Charged and apolar groups lay side by side at the site on this phage protein: a binder faced a lysine and an aspartate near the end of a helix, exposed backbone needing polar partners, and hydrophobic side chains on the neighboring strands and loop. The binder was an antibody Fv. All structures and binding effects described here were computed, and none was measured.

Target: MKIKPIASNMTELTVPNAVVLFSYETPVACESNGTYYRTEYKWSQTTTRHINKWLDGVVAEIKPQEFFNNLVGA

Starting Fv: VH: EVQLQQSGPDLVKPGASVKISCKTSGYTFTDYAIHWVKQSHGKSLEWIGGINVLVDRTSYNQKFKDKATMTVDKSSSTGYMELRSLTSEDSAVYYCTRKDFDDYGYLGSIYWGQGTLVTVSS VL: DIQMTQTTSSLSASLGDRVTITCSASQGISNALNWYQQKPDGTVKLLIYYASKLASGVPSRFSGSGSGTDYSLTISNLEPEDIATYYCQQFYKRPWTFGGGTKLEIK

Predicted structure:
């Protein structure tokens, strides 16, 4: 498990099977085995911008927020 | 006034390398990615790849993975692309672009450099 | 890779005409499609993103439409500054790919 600050209120968490983007304290996107995923829940405009900058135009599969919570044991 | 200013045209010999620069201004360099596009004479545009400066992530079109190396220098707000082992098929205009985003990430490249002509001659 | 096809490579039209340029994808791309304009001097400008959304600063005589695999760019009331080559580009799946371009000439 490795924590990497990216920018103000943006953090990457590396777990065994994924790299997870946190916006503030919430897991909101991830990459696993070359596939990108993003939360279907709209937290805020700022969180949306964090996800979009992190994805950089990669089309991500949409998943329920619970999917991301489960990746990080929340 | 976002601007992407590319280095000037280059005439190079086969087998050599060339490094194209893309100096940016008018925005926070680390907030956006730099993408590169090739346009061969009489042909369409091809996406080479991009570097997401915010997260230090590089993505290549597999076609160009062994040809191009993209880097950035954050202190000068400049992106670079090096093309190696040049052949006549690498003769083209190369563009750098900055991709922008709406709330859903659905936005194209609004800002383009002026292009850099690379000519490979024997 | 997703192949983008613009079957019309060159098009002639008169000033004031309504012009439609088409683009098709080798698979559905869910409106993840942009239209770019390249002027004869090489300058490239985003016109339309996400199939139908007008980019900032682009005149309203430009519009985009389509869905699935079939998309189009329409220019109403053609003006001299519209002499250019027009490219569609999908961003549904990397590598991002462009159509072959449609060169618009004023006759």
């Amino acid at each position: 498990m490795k924590i990497k600050p990216i920018a103000s209120n943006m953090t990457e968490l590396t777990v065994p099977n994924a790299v997870v983007l946190f916006s503030y304290e919430t897991p909101v996107a991830c990459e696993s085995n070359g596939t990108y995923y993003r939360t279907e829940y709209k937290w805020s405009q700022t969180t949306t911008r964090h996800i979009n900058k992190w994805l950089d135009g990669v089309v991500a599969e949409i998943k329920p927020q619970e999917f991301f919570n489960n990746l990080v044991g929340a | 006034e976002v601007q992407l200013q590319q280095s000037g045209p280059d005439l190079v010999k086969p087998g050599a390398s060339v490094k194209i620069s893309c100096k940016t201004s008018g925005y926070t360099f680390t907030d956006y990615a730099i993408h590169w596009v090739k346009q061969s004479h009489g042909k369409s545009l091809e996406w080479i790849g991009g570097i997401n400066v915010l997260v230090d992530r590089t993505s290549y079109n597999q076609k160009f993975k062994d040809k191009a190396t993209m880097t950035v220098d954050k202190s000068s707000s400049t992106g670079y692309m090096e093309l190696r082992s040049l052949t006549s098929e690498d003769s083209a205009v190369y563009y750098c672009t900055r991709k922008d985003f709406d709330d859903y990430g659905y936005l194209g490249s609004i800002y383009w450099g002026q292009g850099t002509l690379v000519t490979v001659s024997s | 890779d997703i192949q983008m096809t613009q079957t019309t490579s060159s098009l002639s039209a008169s000033l004031g005409d309504r012009v439609t340029i088409t683009c098709s994808a080798s698979q559905g791309i869910s409106n993840a499609l942009n239209w770019y304009q390249q002027k004869p001097d090489g300058t490239v400008k985003l016109l339309i993103y996400y199939a139908s959304k007008l980019a900032s600063g682009v005149p309203s005589r430009f519009s985009g439409s389509g869905s699935g695999t079939d998309y189009s760019l329409t220019i109403s009331n053609l003006e001299p500054e519209d002499i250019a080559t027009y490219y569609c580009q999908q961003f549904y799946k990397r590598p991002w790919t462009f159509g072959g371009g449609t060169k618009l000439e004023i006759k």

Binder residues carry the prefix H: (heavy chain) or L: (light chain), and unprefixed residues belong to the target. Numbering is sequential along each chain.

In the starting model, D56 formed a salt bridge with L:R94 and a hydrogen bond with H:H35, while H:A33, H:N52 and H:F101 lay against it. K53 paired with H:D31, and E12 with H:R57. H:L54 and H:V55 covered I6, and H:K99 and L:W96 rested on G57. This design served as the first baseline, and each mutant was built on and compared with the best design so far.

The mutant combining H:V55Y and H:D102R was predicted to reduce affinity sharply. H:V55 had packed against I6, and the backbone of H:D102 had hydrogen-bonded to target N52. The mutant could not be placed reliably, so crowding by the larger side chains remained a conjecture.

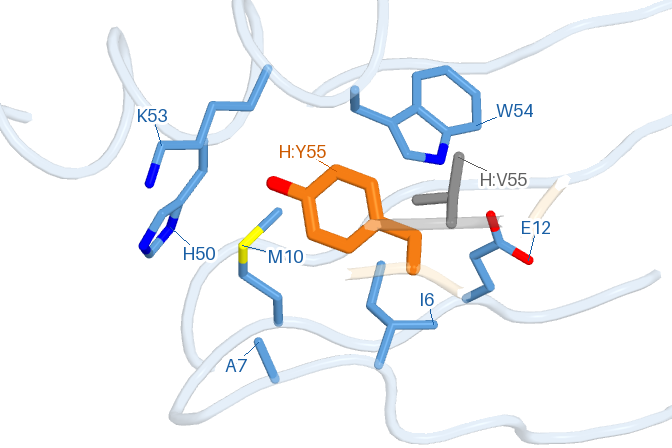
H:V55Y near I6, M10 and W54, with the old side chain in gray, the new one in orange and target residues in blue. The close-ups each come from a single predicted structure, whose polar contacts are dashed; a bond that most other predictions lack is treated as absent in the text.

On introducing H:L54F, H:D102K and H:Y104D, predicted binding suffered. The phenylalanine kept the leucine's contacts with M10 and K53 but traded I6 for A7, while H:V55 gained W54. H:K102 lost the backbone hydrogen bond to target N52, and H:D104 had no stable partner. The lost packing or the lost bond could have accounted for the decline.

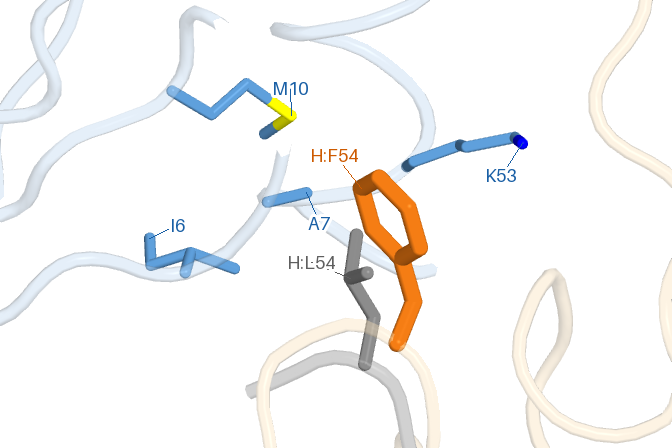
H:L54F beside I6, A7, M10 and K53.

With H:L54I and L:F91I, the modelled binder gripped the target less well. L:I91 gained packing and a backbone hydrogen bond with V59, but H:I54 no longer reached I6 or M10, and the H:D31 salt bridge disappeared. Both replacements of H:L54 had given up I6, suggesting that leucine's shape suited this patch, although neither was tested alone.

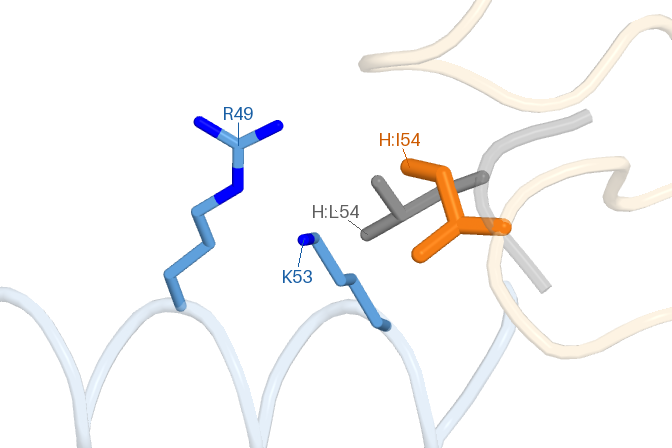
H:L54I near R49 and K53, with the old binder laid onto the new pose.

Were H:N52F, H:R57M and L:Y92L adopted, the target was expected to be held far more weakly. H:N52 and H:R57 had hydrogen-bonded to the backbone of K53 and W54, respectively, whereas L:Y92 had only grazed V59. No dependable pose emerged, but the apolar replacements could have supplied neither those side-chain bonds nor the salt bridge to E12.

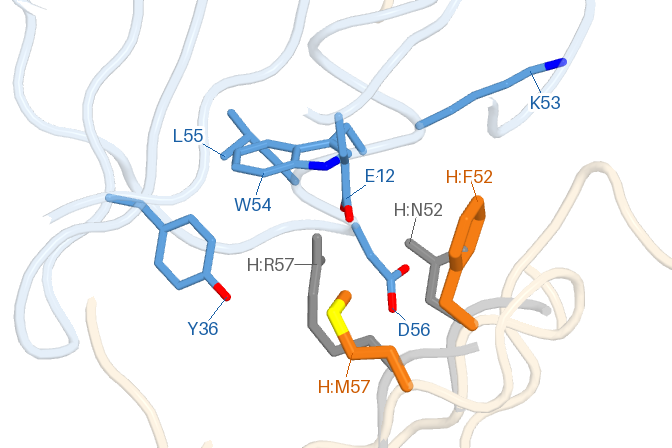
H:R57M and H:N52F near E12, K53, W54 and D56, with the mutant laid onto the earlier pose.

H:A33Y with H:G105Y was, by prediction, a strongly affinity-reducing change. H:A33 had sat against D56, and H:G105 had brushed target N52. There may have been no room for tyrosine at one or both positions, though the model was too uncertain to show this.

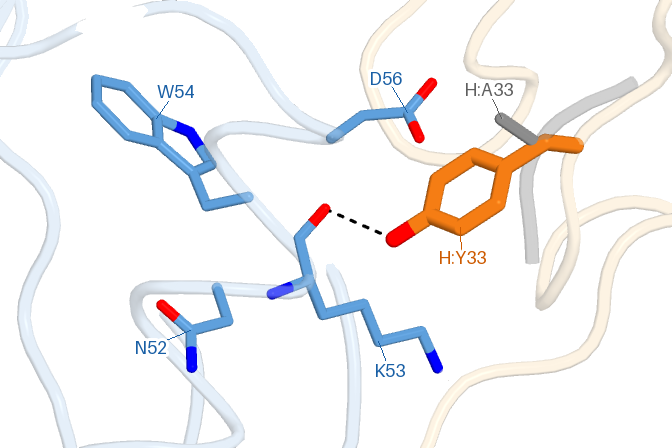
H:A33Y near target N52, K53, W54 and D56.

For H:Y104G with L:F91L, computed binding was essentially unaffected. Both aromatic residues had made only glancing contacts, and their replacements made no lasting ones. The salt bridge from H:D31 to K53 was also lost without evident net cost. The starting design remained the baseline.

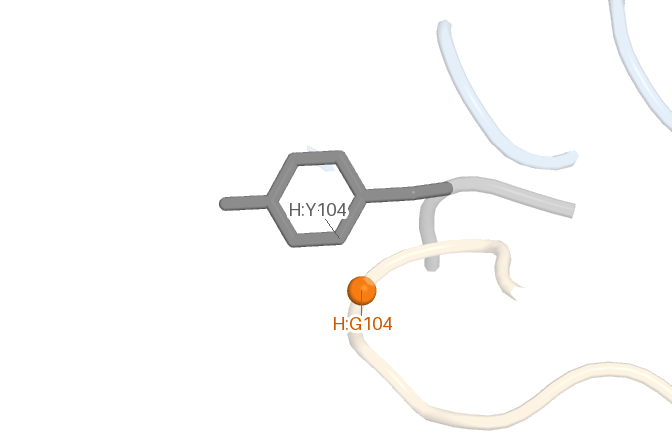
H:Y104G, with the old binder laid onto the new pose and no target residue close enough to draw.

With H:N52L, H:D103G and L:R94Y, the binder was predicted to grip the target far worse. H:D103 had made only light contacts, but H:N52 had bonded to the K53 backbone and L:R94 had paired with D56. No trustworthy pose was found, so the loss of these polar partners was only a plausible cause.

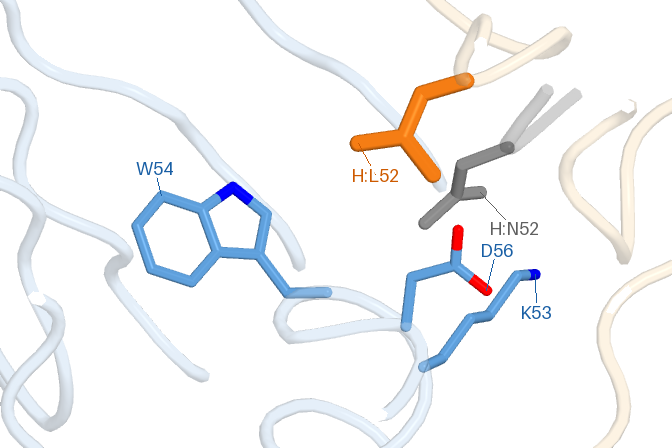
H:N52L near K53, W54 and D56.

Were H:D31E adopted, the target was expected to be held more tightly. Glutamate preserved the salt bridge to K53, while H:Y32 gained packing on K53 and H:V55 on W54. The extra methylene may have let the charges pair while neighboring residues settled closer. This swap was carried into the new baseline.

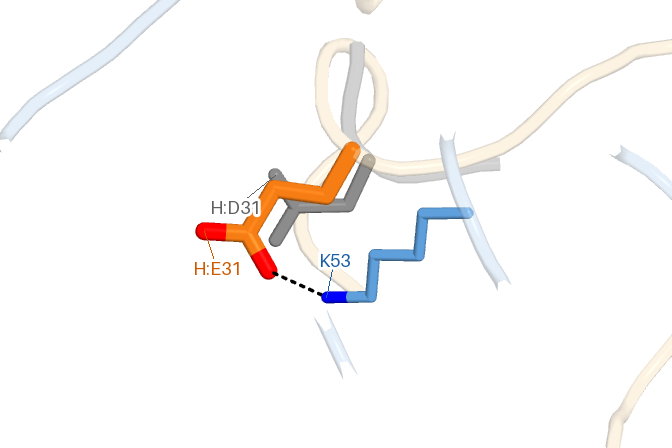
H:D31E beside K53.

H:Y104D alone was an affinity-neutral change in the model. In this baseline the tyrosine's backbone had bonded to R38, whereas the aspartate merely skimmed Q45. New hydrogen bonds from H:N52 to the W54 backbone and from H:R57 to Y36 may have offset contacts lost by H:F101, H:D102 and L:F91. The baseline was kept.

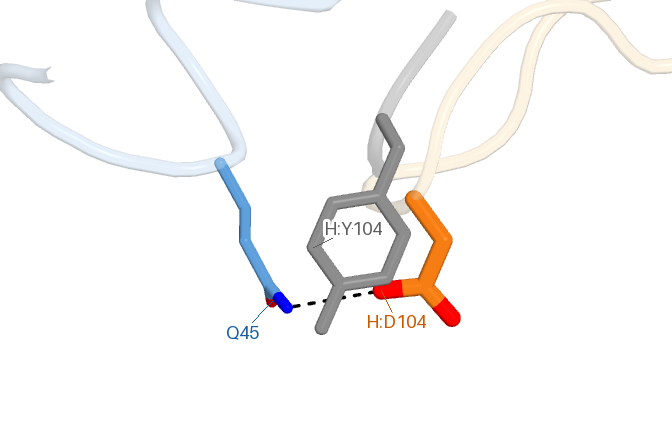
H:Y104D near Q45, with the old binder laid onto the new pose.

In the case of H:E31F, H:K99R and L:W96Y, predicted binding suffered greatly. The swaps removed the acidic partner of K53, enlarged a side chain near D56 and changed the ring resting on G57. Without a credible pose, their effects could not be separated.

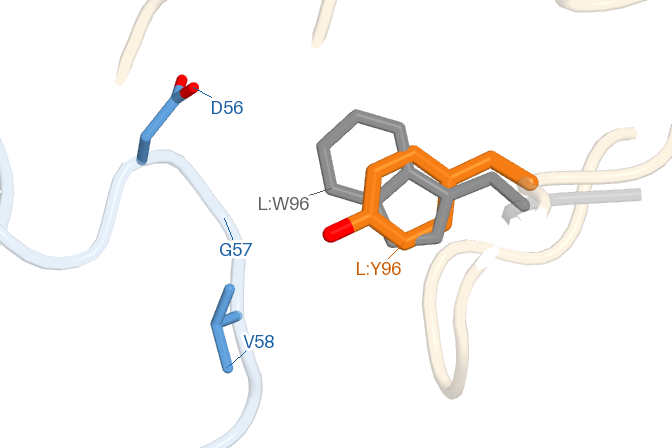
L:W96Y near D56, G57 and V58.

With H:D56A, the modelled grip weakened. This binder aspartate had only a marginal contact with K4, and alanine had no steady one. H:Y32 lost K53, although H:F101 gained it and the H:D103 backbone bonded to target N52. The contacts did not clearly explain the result; lost attraction to the positive charge of K4 was one possibility.

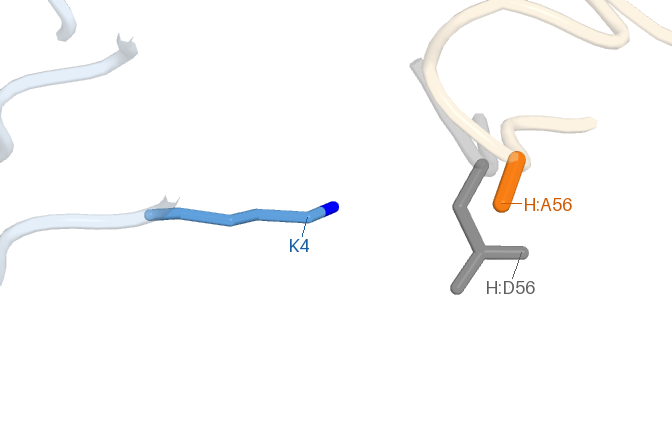
H:D56A near K4.

Were H:Y32A adopted, the target was expected to be held more weakly. Alanine did not replace the ring's packing on K53, and contacts of H:D102, H:Y104 and L:F91 also vanished. Gains by H:N52, H:R57 and H:F101 apparently did not compensate, suggesting that the tyrosine helped seat the binder against the lysine.

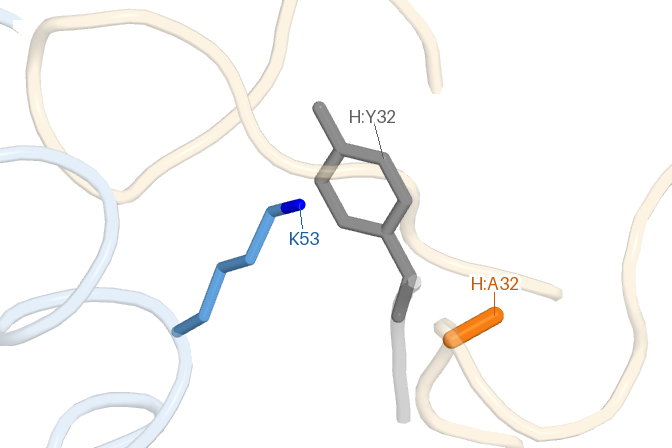
H:Y32A beside K53.

H:Y106F with L:A32Y was computed to be affinity-enhancing. L:Y32 packed against V59, which alanine had scarcely reached, while H:106 had no steady contact before or after. H:N52 and H:K99 gained hydrogen bonds to the backbone of W54 and D56, respectively. Covering V59 offered a plausible explanation, but neither swap was isolated. Both entered the baseline.

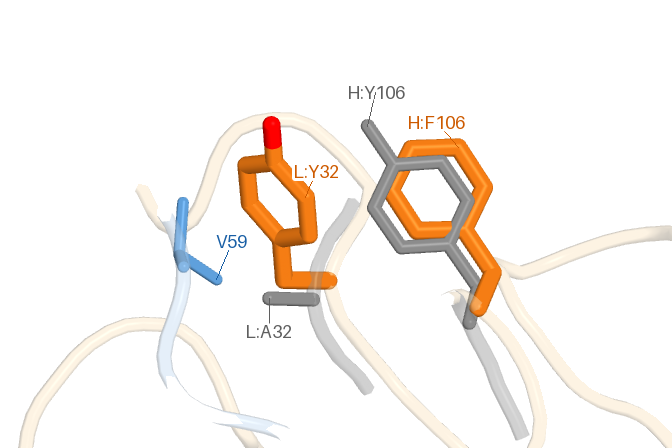
L:A32Y and H:Y106F, shown with V59.

On introducing H:K99G, H:Y104D and H:S109L, predicted binding improved. Glycine gave up the lysine's bond to the D56 backbone, H:D102 lost its bond to target N52, and L:W96 lost V58. However, H:F106 now lay against D56 and G57, and H:F101 reached K53. The new residues themselves made little or no contact, so the benefit may have come from a rearranged CDR-H3 loop. All three swaps were carried forward.

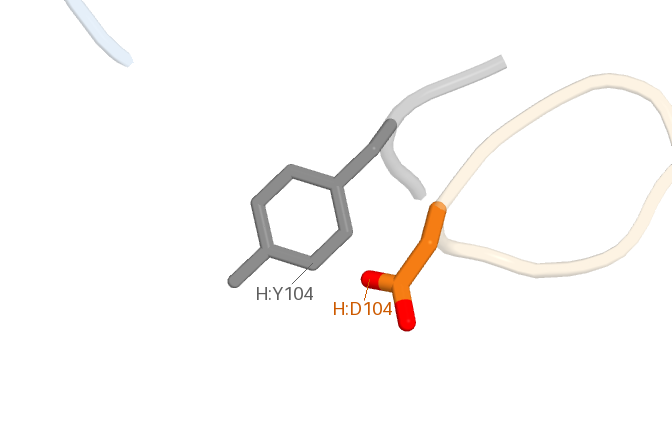
H:Y104D, with no target residue close enough to draw.

With H:A33R and H:V55M, the binder was predicted to grip far worse. H:A33 had bordered D56, while H:V55 had packed against I6 and W54 and bonded through its backbone to K4. The pose was unresolved. As with the earlier tyrosines at these positions, added bulk was a possible cause.

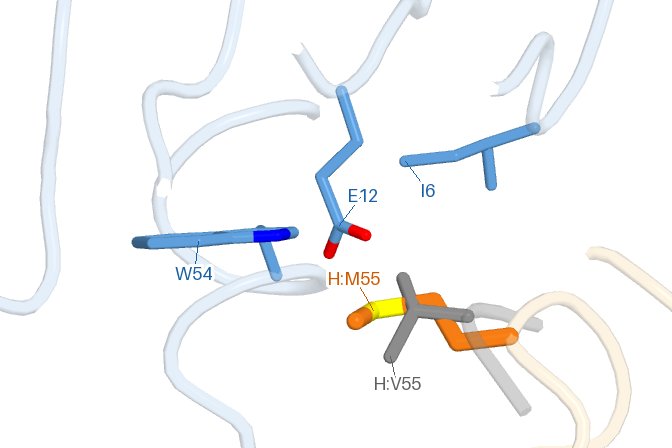
H:V55M near I6, E12 and W54.

Were H:Y32P, H:V55P and H:D102E adopted, a much weaker hold was expected. H:P32 lost K53. H:P55 kept W54 but lost I6 and the backbone bond to K4. The H:E31 salt bridge and the H:N52 hydrogen bonds also disappeared, despite new backbone bonds from H:E102 and H:L54. The prolines may have distorted their loops.

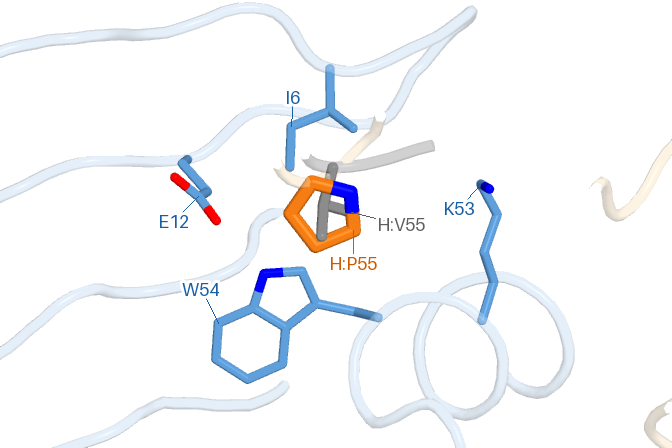
H:V55P near I6, E12, K53 and W54.

The best design carried H:D31E, H:K99G, H:Y104D, H:Y106F, H:S109L and L:A32Y. It was predicted to bind far better than the start, with a confidently modelled interface.

Final Fv: VH: EVQLQQSGPDLVKPGASVKISCKTSGYTFTEYAIHWVKQSHGKSLEWIGGINVLVDRTSYNQKFKDKATMTVDKSSSTGYMELRSLTSEDSAVYYCTRGDFDDDGFLGLIYWGQGTLVTVSS VL: DIQMTQTTSSLSASLGDRVTITCSASQGISNYLNWYQQKPDGTVKLLIYYASKLASGVPSRFSGSGSGTDYSLTISNLEPEDIATYYCQQFYKRPWTFGGGTKLEIK

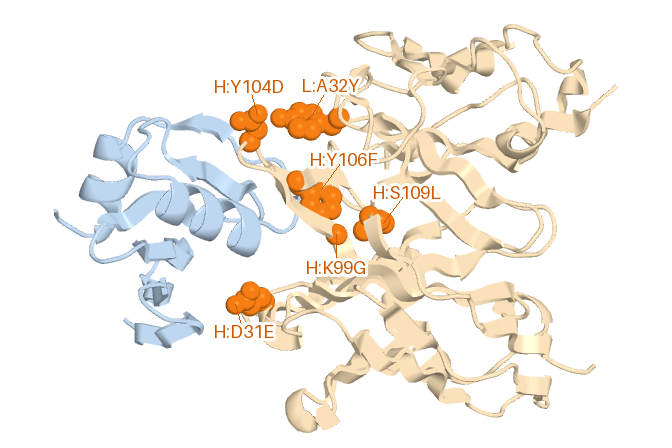
The final complex, with the target in pale blue, the binder in pale orange and side chains differing from the start as orange spheres.

Overall, the predictions favored giving K53 and D56 both polar partners and aromatic cover. K53 was served by glutamate at H:31 and tyrosine at H:32, and D56 by L:R94, H:H35 and the rings of H:F101 and H:F106. Hydrogen-bonding side chains at H:52 and H:57 met the helix backbone. Aliphatic H:L54 and H:V55 covered the patch around I6, while aromatic L:W96 and L:Y32 covered G57 and V59. H:104 tolerated very different residues.

The predictions disfavored trimming H:Y32 or H:D56 to alanine. On the weaker evidence of combined swaps, they also argued against bulk at H:33 or H:55, proline at H:32 or H:55, and replacing H:N52, H:R57 or L:R94 with apolar or aromatic side chains.